The target was the HTH cro/C1-type domain-containing protein from Oceanospirillaceae.

Target sequence: MLVLDSNAGVGLLIEELYLKPTGMSASEAAELCKLPEDEFNAILRGELPMNHKRALSLSRGFNTHISFFQNYIPKETNE

Starting nanobody, numbered sequentially like the target: QVQLQESGGGLVQPGGSLRLSCAASGSIYDIILMGWYRQAPGKQREQVATIFMRRMILYADSVKGRFTISRDNAKNTVYLQMNSLKPEDTAVYYCNAYSRAGMLNLSMSWGQGTQVTVSS

Predicted structure:
């Protein structure tokens, strides 16, 4: 069983669901999503948290409802 | 179209166990992932467990070591085994699935939800 944090989880989802099936490079996918390539690669590596701006960019580029990516926006730790 | 039906919710004491089931029907051969979410009153829906093509599993930190997601491909059913339940696990639990609708298109389906209540 592989247990992932939410940052690593969303990066893995993008790789498995969008890049591998299409053969799209990370550079091509970043351009499609209108994200800087360095930011997109950091998302893939689990180095950046999901936020609303990134979720919107990914949803538009990958033609997927924004709620899919919003599920990975970190929750606040206090009430 | 994919239809999802949850079952297995109920009332249980702290420390107890429940097993949720989610049966998928309809256009099931395009399903690429399934998972469980939960929503407590006054809170946002949160991811609990997701299973990807039988290769990888993602758990929320709050349930790691207590909850186990599994899939029976022959029955197109996903299970959530919930052990060591706590009052804070009280919520409506929703099953969801994503199906490939096109090369870059995922279609999302939700079940109706099943109530889990952990109280003495």
């Amino acid at each position: 069983m592989l247990v992932l944090d939410s940052n690593a989880g969303v990066g893995l989802l993008i790789e498995e669901l969008y890049l591998k099936p299409t053969g799209m490079s990370a550079s091509e996918a970043a351009e499609l999503c209108k994200l800087p390539e360095d930011e997109f690669n950091a998302i893939l590596r689990g180095e950046l948290p999901m936020n609303h701006k990134r979720a919107l960019s990914l949803s538009r580029g990958f033609n997927t409802h924004i709620s899919f990516f919003q599920n990975y926006i970190p929750k606040e730790t206090n009430e | 179209q994919v239809q999802l039906q949850e079952s297995g919710g109920g009332l249980v004491q702290p420390g107890g166990s429940l097993r949720l089931s989610c049966a998928a029907s309809g256009s099931i051969y395009d399903i690429i992932l399934m998972g469980w979410y939960r929503q407590a009153p006054g809170k946002q829906r949160e991811q609990v467990a997701t299973i990807f093509m039988r290769r990888m599993i993602l758990y929320a930190d709050s349930v790691k070591g207590r909850f186990t997601i599994s899939r029976d491909n022959a029955k197109n059913t996903v299970y959530l085994q919930m052990n060591s339940l706590k009052p804070e696990d009280t919520a409506v639990y929703y099953c969801n699935a994503y199906s490939r609708a096109g090369m870059l298109n995922l279609s999302m389906s939700w079940g109706q939800g099943t109530q889990v209540t952990v109280s003495s």

All structures and outcomes below were computed by prediction, and no binding was measured.

In the first round, with Phe52Leu + Leu104Ile + Asn105Gly, the binder was predicted to bind far more avidly. The starting design had no reliable placement on the target. Now Leu52 in CDR2 lay against target Glu16, while in CDR3 Ile104 met target Tyr18 and Phe62, and Gly105 grazed target residues 62 to 64. Glycine may have let the loop settle closer, although its share could not be isolated. This variant became the parent sequence.

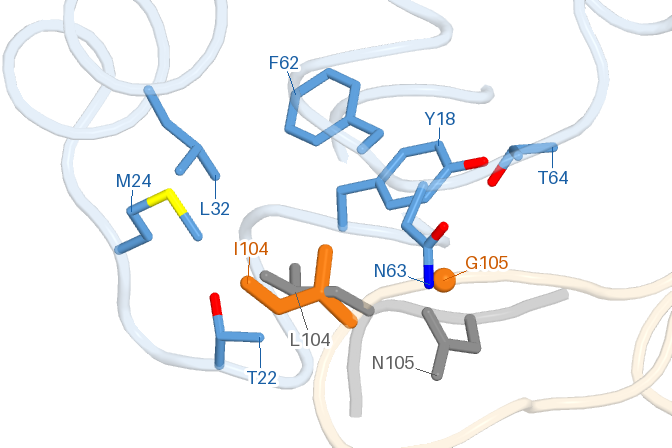
Leu104Ile + Asn105Gly near target Tyr18, Phe62 and Asn63, with old side chains gray, new ones orange and target residues blue. Only one of the repeated predictions is pictured each time, with dashes for its possible hydrogen bonds; the discussion ignores those that don't recur across predictions.

Leu58Tyr + Tyr98Ser + Leu106Arg seemed to diminish predicted affinity sharply, and was discarded. In the parent, Leu58 (CDR2) had rested on target Leu4 and Tyr98 (CDR3) on target Phe68. Leu106 (CDR3) had covered target Tyr18 while its backbone hydrogen-bonded to target Asn63 and Thr64. The variant could not be placed with confidence, perhaps because three nonpolar contacts were disturbed at once.

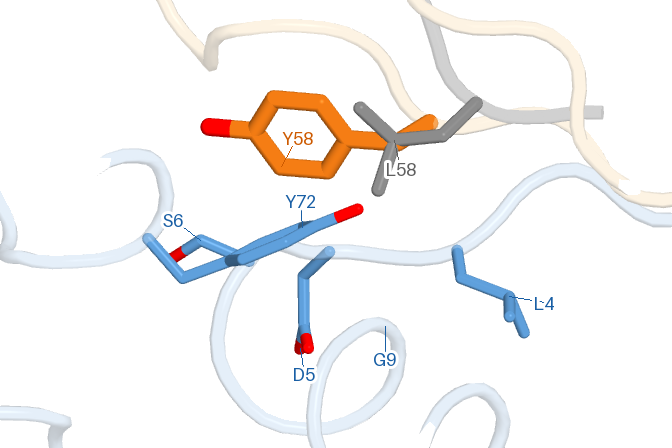
Leu58Tyr beside target Leu4, Gly9 and Tyr72.

The computed affinity of the Arg55Tyr + Met56Ile + Ile104Leu variant was lower than that of the parent sequence, which was retained. In CDR2, Tyr55 exchanged a salt bridge with target Glu16 for a hydrogen bond and added a backbone bond to target Leu2. Met56 had reached target Leu2, Leu4, Leu12, Leu13 and Glu16, whereas the shorter, branched Ile56 reached only Leu12 and Glu16. Leu104 kept the same partners as isoleucine.

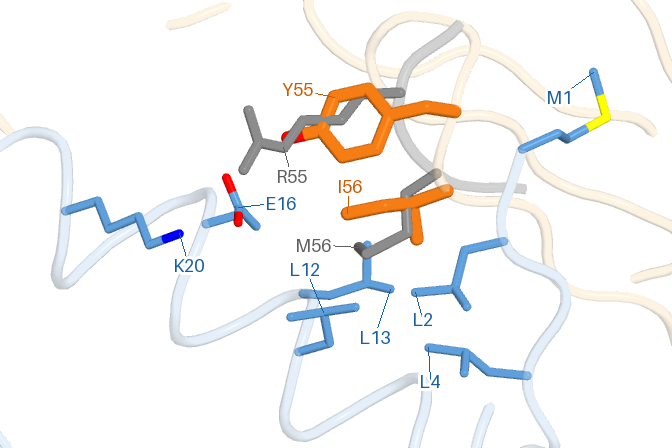
Met56Ile + Arg55Tyr among target Leu2, Leu12, Leu13 and Glu16.

With Arg55Gly + Met56Leu + Tyr98Glu + Met108Glu, the binder was expected to bind more avidly, and all four mutations were carried forward. Gly55 gave up the salt bridge, Leu56 made only light contact, and binder Ile57 lost its backbone bonds to the target, so none of these interactions was indispensable. Compensation probably came from CDR3, where Glu98 and Glu108 both hydrogen-bonded to target His65, whose imidazole suits a carboxylate. Glu98 also preserved the packing on target Phe68.

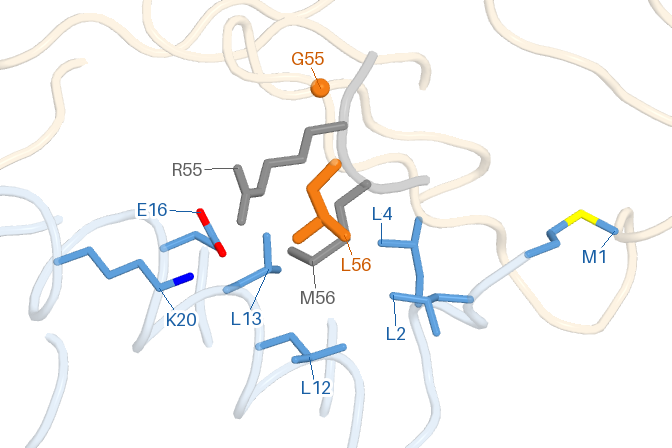
Met56Leu + Arg55Gly near target Leu12, Leu13 and Glu16.

Leu56Ile + Ile57Lys + Gly105Lys appeared to reduce modelled affinity greatly and was not kept. Ile56 settled on target Glu16, Lys57 skimmed target Leu2 as before, and Lys105 pressed on target Asn63. Binder Arg54 gained a salt bridge to target Glu16 but also approached the like charge of target Lys20. That repulsion, or bulk at position 105, may have contributed.

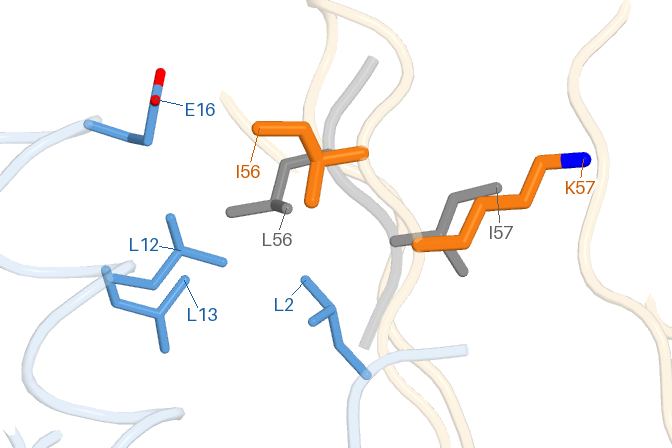
Leu56Ile + Ile57Lys near target Leu2, Leu12 and Glu16.

For Ile32Ala + Arg100Trp + Ala101Arg, predicted affinity was higher, and the variant became the parent sequence. Arg100 in CDR3 had hydrogen-bonded to the backbone of target Leu17, whereas Trp100 lay across Leu17 and Pro21, a nonpolar surface suited to an indole. Ala32 in CDR1 largely withdrew from that leucine, possibly making room. Arg101 reached far enough to hydrogen-bond to target Asn63, as did the backbone of Ile104, although Glu108 lost its bond to target His65.

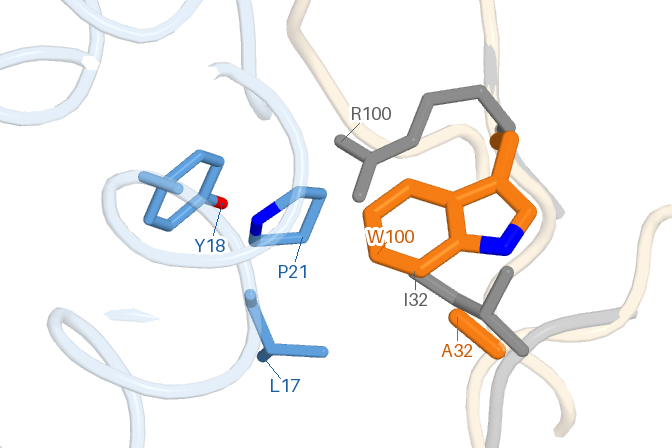
Arg100Trp + Ile32Ala beside target Leu17, Tyr18 and Pro21.

With Leu52Val + Ile57Val + Glu98Val, the binder was predicted to bind far less avidly; it lacked a dependable pose and was set aside. Ile57 had been peripheral, but Leu52 had spanned target Leu13, Glu16 and Leu17, and Glu98 had engaged target His65 and Phe68. Valine was probably too short for either role, and its side chain cannot hydrogen-bond.

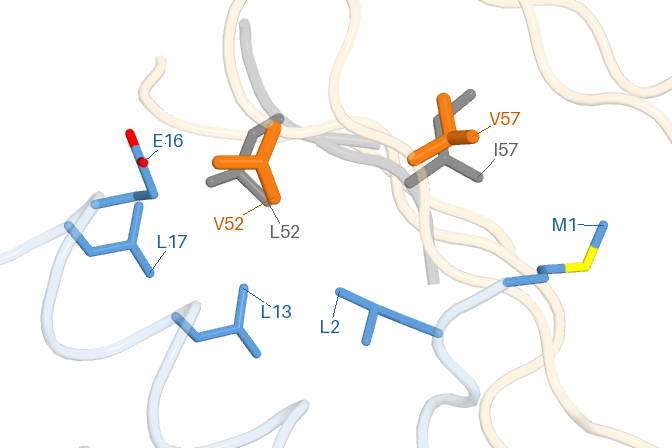
Leu52Val + Ile57Val near target Leu2, Leu13, Glu16 and Leu17.

Arg54His + Trp100Tyr + Leu106Phe seemed to weaken computed affinity markedly, leaving no credible complex, and the parent stood. Arg54 in CDR2 had only brushed target Glu16 and Lys20. Tyrosine offered target Leu17 and Pro21 a smaller ring than tryptophan, while phenylalanine may have crowded the space that Leu106 occupied among target Tyr18, Thr64 and Phe68.

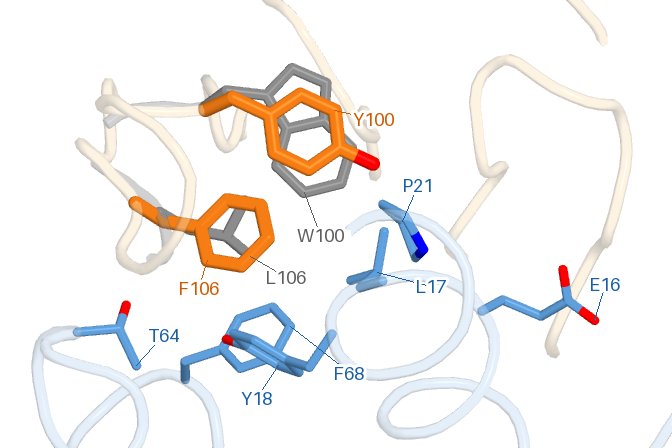
Leu106Phe + Trp100Tyr among target Leu17, Tyr18, Pro21 and Phe68.

The expected affinity of Gly55Glu + Glu98Asp + Gly105Leu + Glu108Asp was much lower than the parent's, and this variant, with no secure pose, was dropped. Both aspartates retained the charge but shortened the reach toward target His65. Leu105 added bulk where glycine had lain close to the target, and Glu55 put an acid at a previously unengaged position near target Glu16.

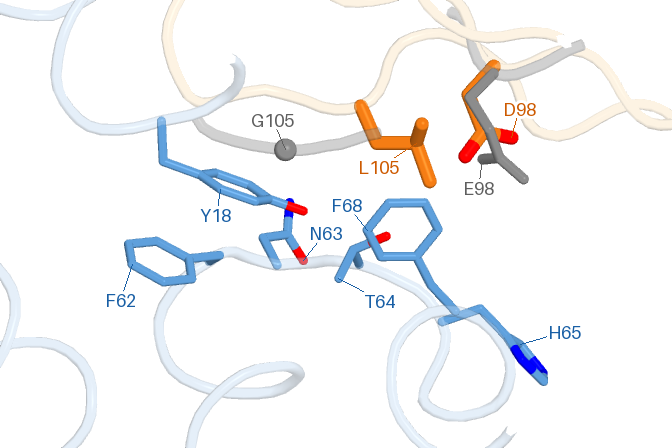
Gly105Leu + Glu98Asp near target Phe62, Asn63, His65 and Phe68.

With Leu58Ile + Gly105Tyr + Leu106Arg, the modelled binder bound far less avidly and was rejected. No reliable pose remained. Leu58 had fitted against target Leu4 and Leu13, and isoleucine altered that shape. The CDR3 mutations were arguably harsher, introducing a large ring near target Asn63 and a charge between target Tyr18 and Phe68.

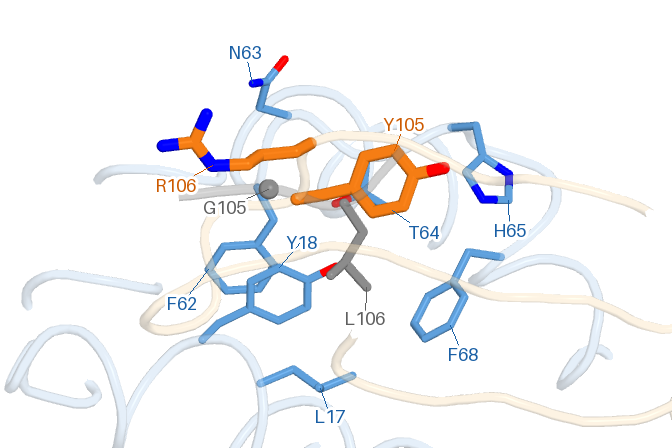
Leu106Arg + Gly105Tyr near target Tyr18, Asn63 and Phe68, with the variant laid onto the earlier design's pose.

Asp30Asn + Trp100Arg + Gly105Asp appeared to diminish predicted affinity severely and was also rejected. Position 30 in CDR1 stayed clear of the target, and Arg100 traded the tryptophan's packing for a bond to the backbone of target Leu17. Asp105 leaned on target Asn63, and the backbones of both Ile104 and Leu106 lost their bonds to that residue. This suggested that a side chain at 105 pushed the loop away.

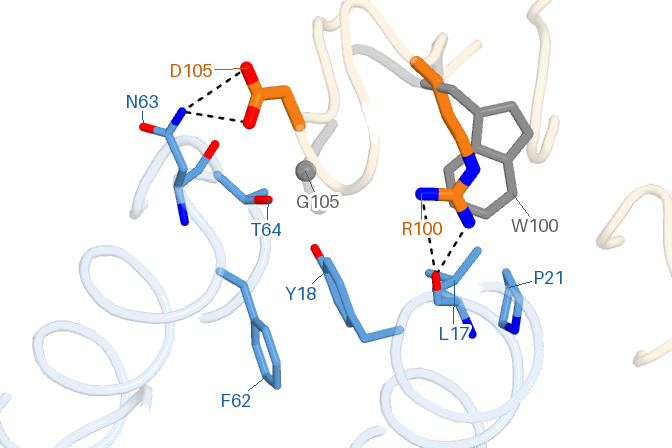
Gly105Asp + Trp100Arg near target Leu17, Pro21 and Asn63.

The Leu33Ile + Leu56His + Gly105Met variant had far lower computed affinity and no convincing placement, so the parent remained. Leu33 in CDR1 had bridged target Leu17 and Phe68, a fit that isoleucine may have spoiled. His56 replaced a leucine resting on target Leu12 with a polar ring, and methionine again added bulk at 105.

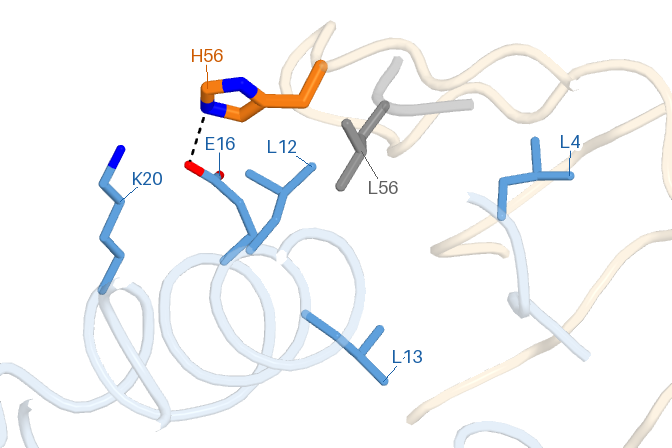
Leu56His near target Leu12, Leu13 and Glu16.

With Leu56Gln + Leu58Arg + Tyr59Gln + Trp100Phe, the binder was expected to bind much less avidly, lost its defined pose and was abandoned. The replaced CDR2 residues had covered target Leu12, Leu4, Leu13 and Val3, nonpolar side chains that presumably offered little to amides or a charge. Phe100 also reduced the ring area available to target Leu17 and Pro21.

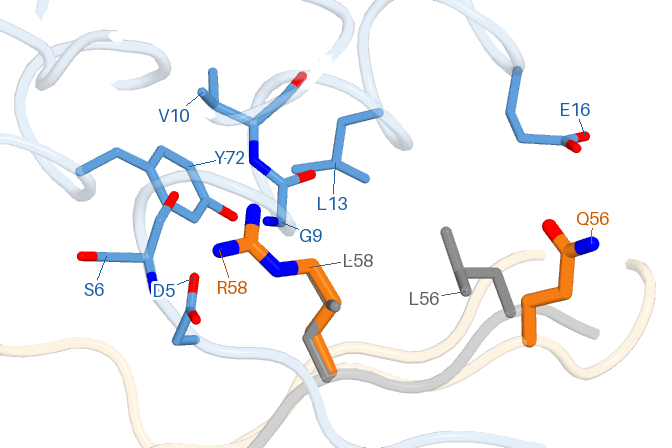
Leu58Arg + Leu56Gln near target Gly9, Leu13 and Glu16, with the variant superposed on the earlier design's pose.

Leu33Tyr + Arg54Ile + Glu98Trp seemed to lower modelled affinity steeply and was not adopted. Its placement was uncertain. Leu33 and Glu98 had both touched target Phe68, so enlarging them together may have overfilled that region, besides removing the carboxylate that bonded to target His65. Arg54 had contributed little contact.

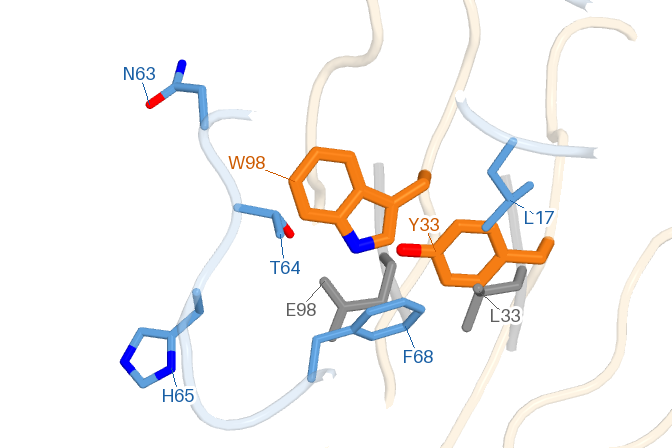
Leu33Tyr + Glu98Trp near target Leu17, His65 and Phe68.

The predicted affinity of Ser99Leu + Met103Pro + Ser107Glu was higher, and this variant became the parent sequence. The contacts explained little: CDR3 positions 99 and 107 made no lasting contact before or after, and Pro103 grazed target Thr22 as methionine had. Arg101 did gain a bond to the backbone of target Asn63, so proline may have stiffened the loop in a useful shape.

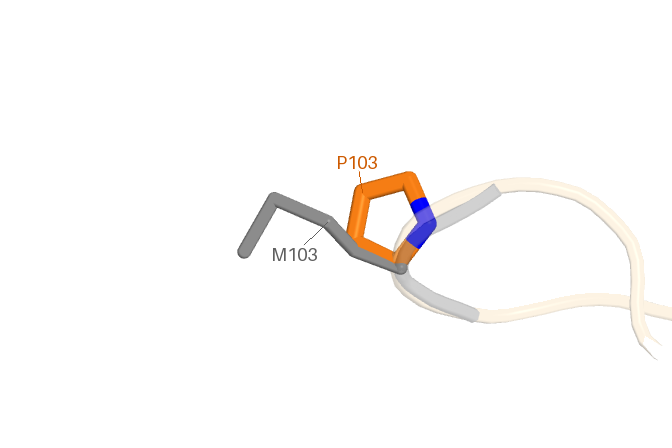
Met103Pro, with no target residue close enough to be drawn.

With Glu98Tyr + Trp100Arg + Glu107Arg, the binder was computed to bind less avidly, and the parent was kept. Tyr98 retained target Phe68 but not His65. Arg100 touched target Pro21 and bonded to the backbone of Leu17 instead of packing on it. Arg107 formed hydrogen bonds to target Asn63 while Arg101 and Ile104 lost theirs, apparently displacing partners instead of adding to them.

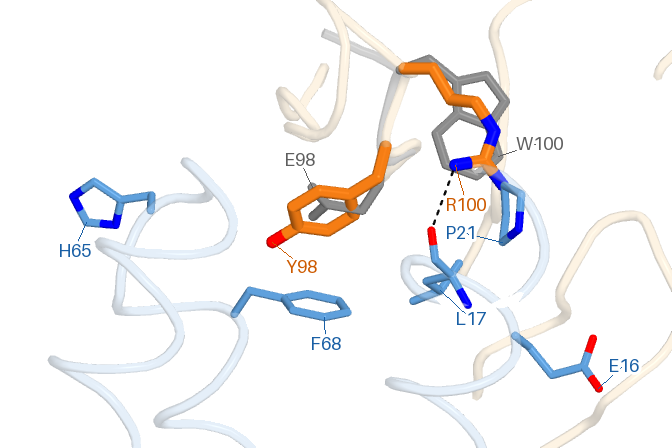
Trp100Arg + Glu98Tyr near target Leu17, Pro21, His65 and Phe68.

Tyr59Met + Glu98Leu + Trp100Val appeared to diminish predicted affinity greatly, gave no trustworthy pose and was discarded. Tyr59 had lain on target Met1, its backbone paired with target Leu2 and Leu4. Methionine could in principle keep that pairing, but Leu98 could not hydrogen-bond to target His65, and Val100 was probably too small to span target Leu17 and Pro21.

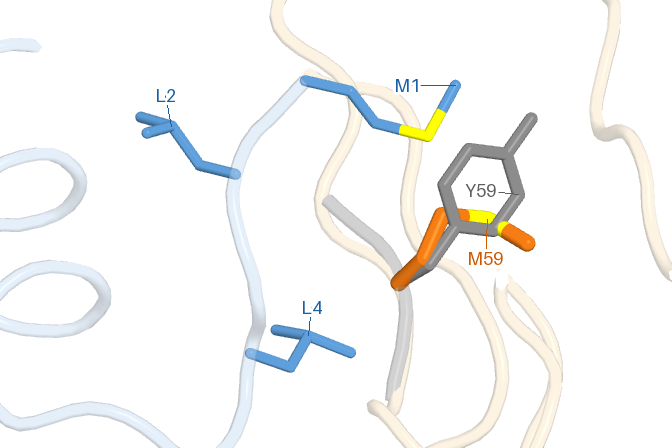
Tyr59Met beside target Met1, Leu2 and Leu4, with the variant laid onto the earlier design's pose.

The best design was therefore that of round 15, which combined the mutations of rounds 1, 4, 6 and 15. It had a confidently modelled interface and was predicted to bind far better than the starting nanobody.

Its sequence was: QVQLQESGGGLVQPGGSLRLSCAASGSIYDIALMGWYRQAPGKQREQVATILMRGLILYADSVKGRFTISRDNAKNTVYLQMNSLKPEDTAVYYCNAELWRGPIGLEESWGQGTQVTVSS

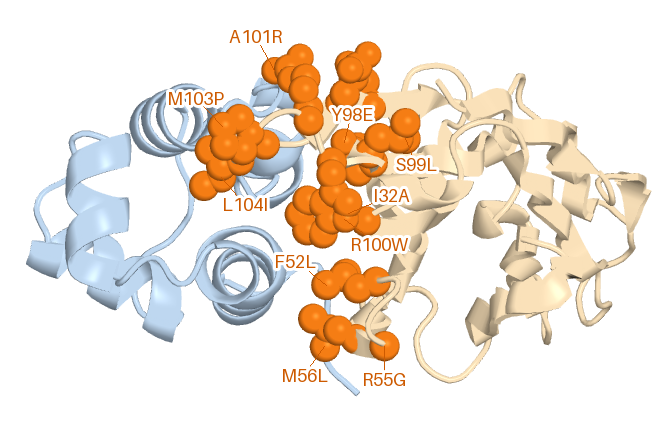
The whole final complex, with the target pale blue, the binder pale orange and side chains differing from the start as orange spheres.

Although mutations were never tested singly, the predictions favored a largely nonpolar interface with a few well-placed hydrogen bonds. Leucines at binder positions 33, 52, 56 and 58 covered the target's Leu4, Leu12, Leu13 and Leu17, with Trp100 over Leu17 and Pro21, and the backbone of Tyr59 paired with the target's N-terminus. Ile104 and Leu106 packed on target Tyr18 and, flanking a glycine at 105, presented their backbones to target Asn63 and Thr64. The preferred polar partners were Arg101 for target Asn63 and glutamates at 98 and 108 for target His65, while framework Tyr37 and Gln47 bonded to target Asn71 and Tyr72. The predictions disfavored variants with any side chain at 105, polar or charged residues at 56, 58 or 106, shorter or purely nonpolar residues at 98, or anything smaller than tryptophan at 100.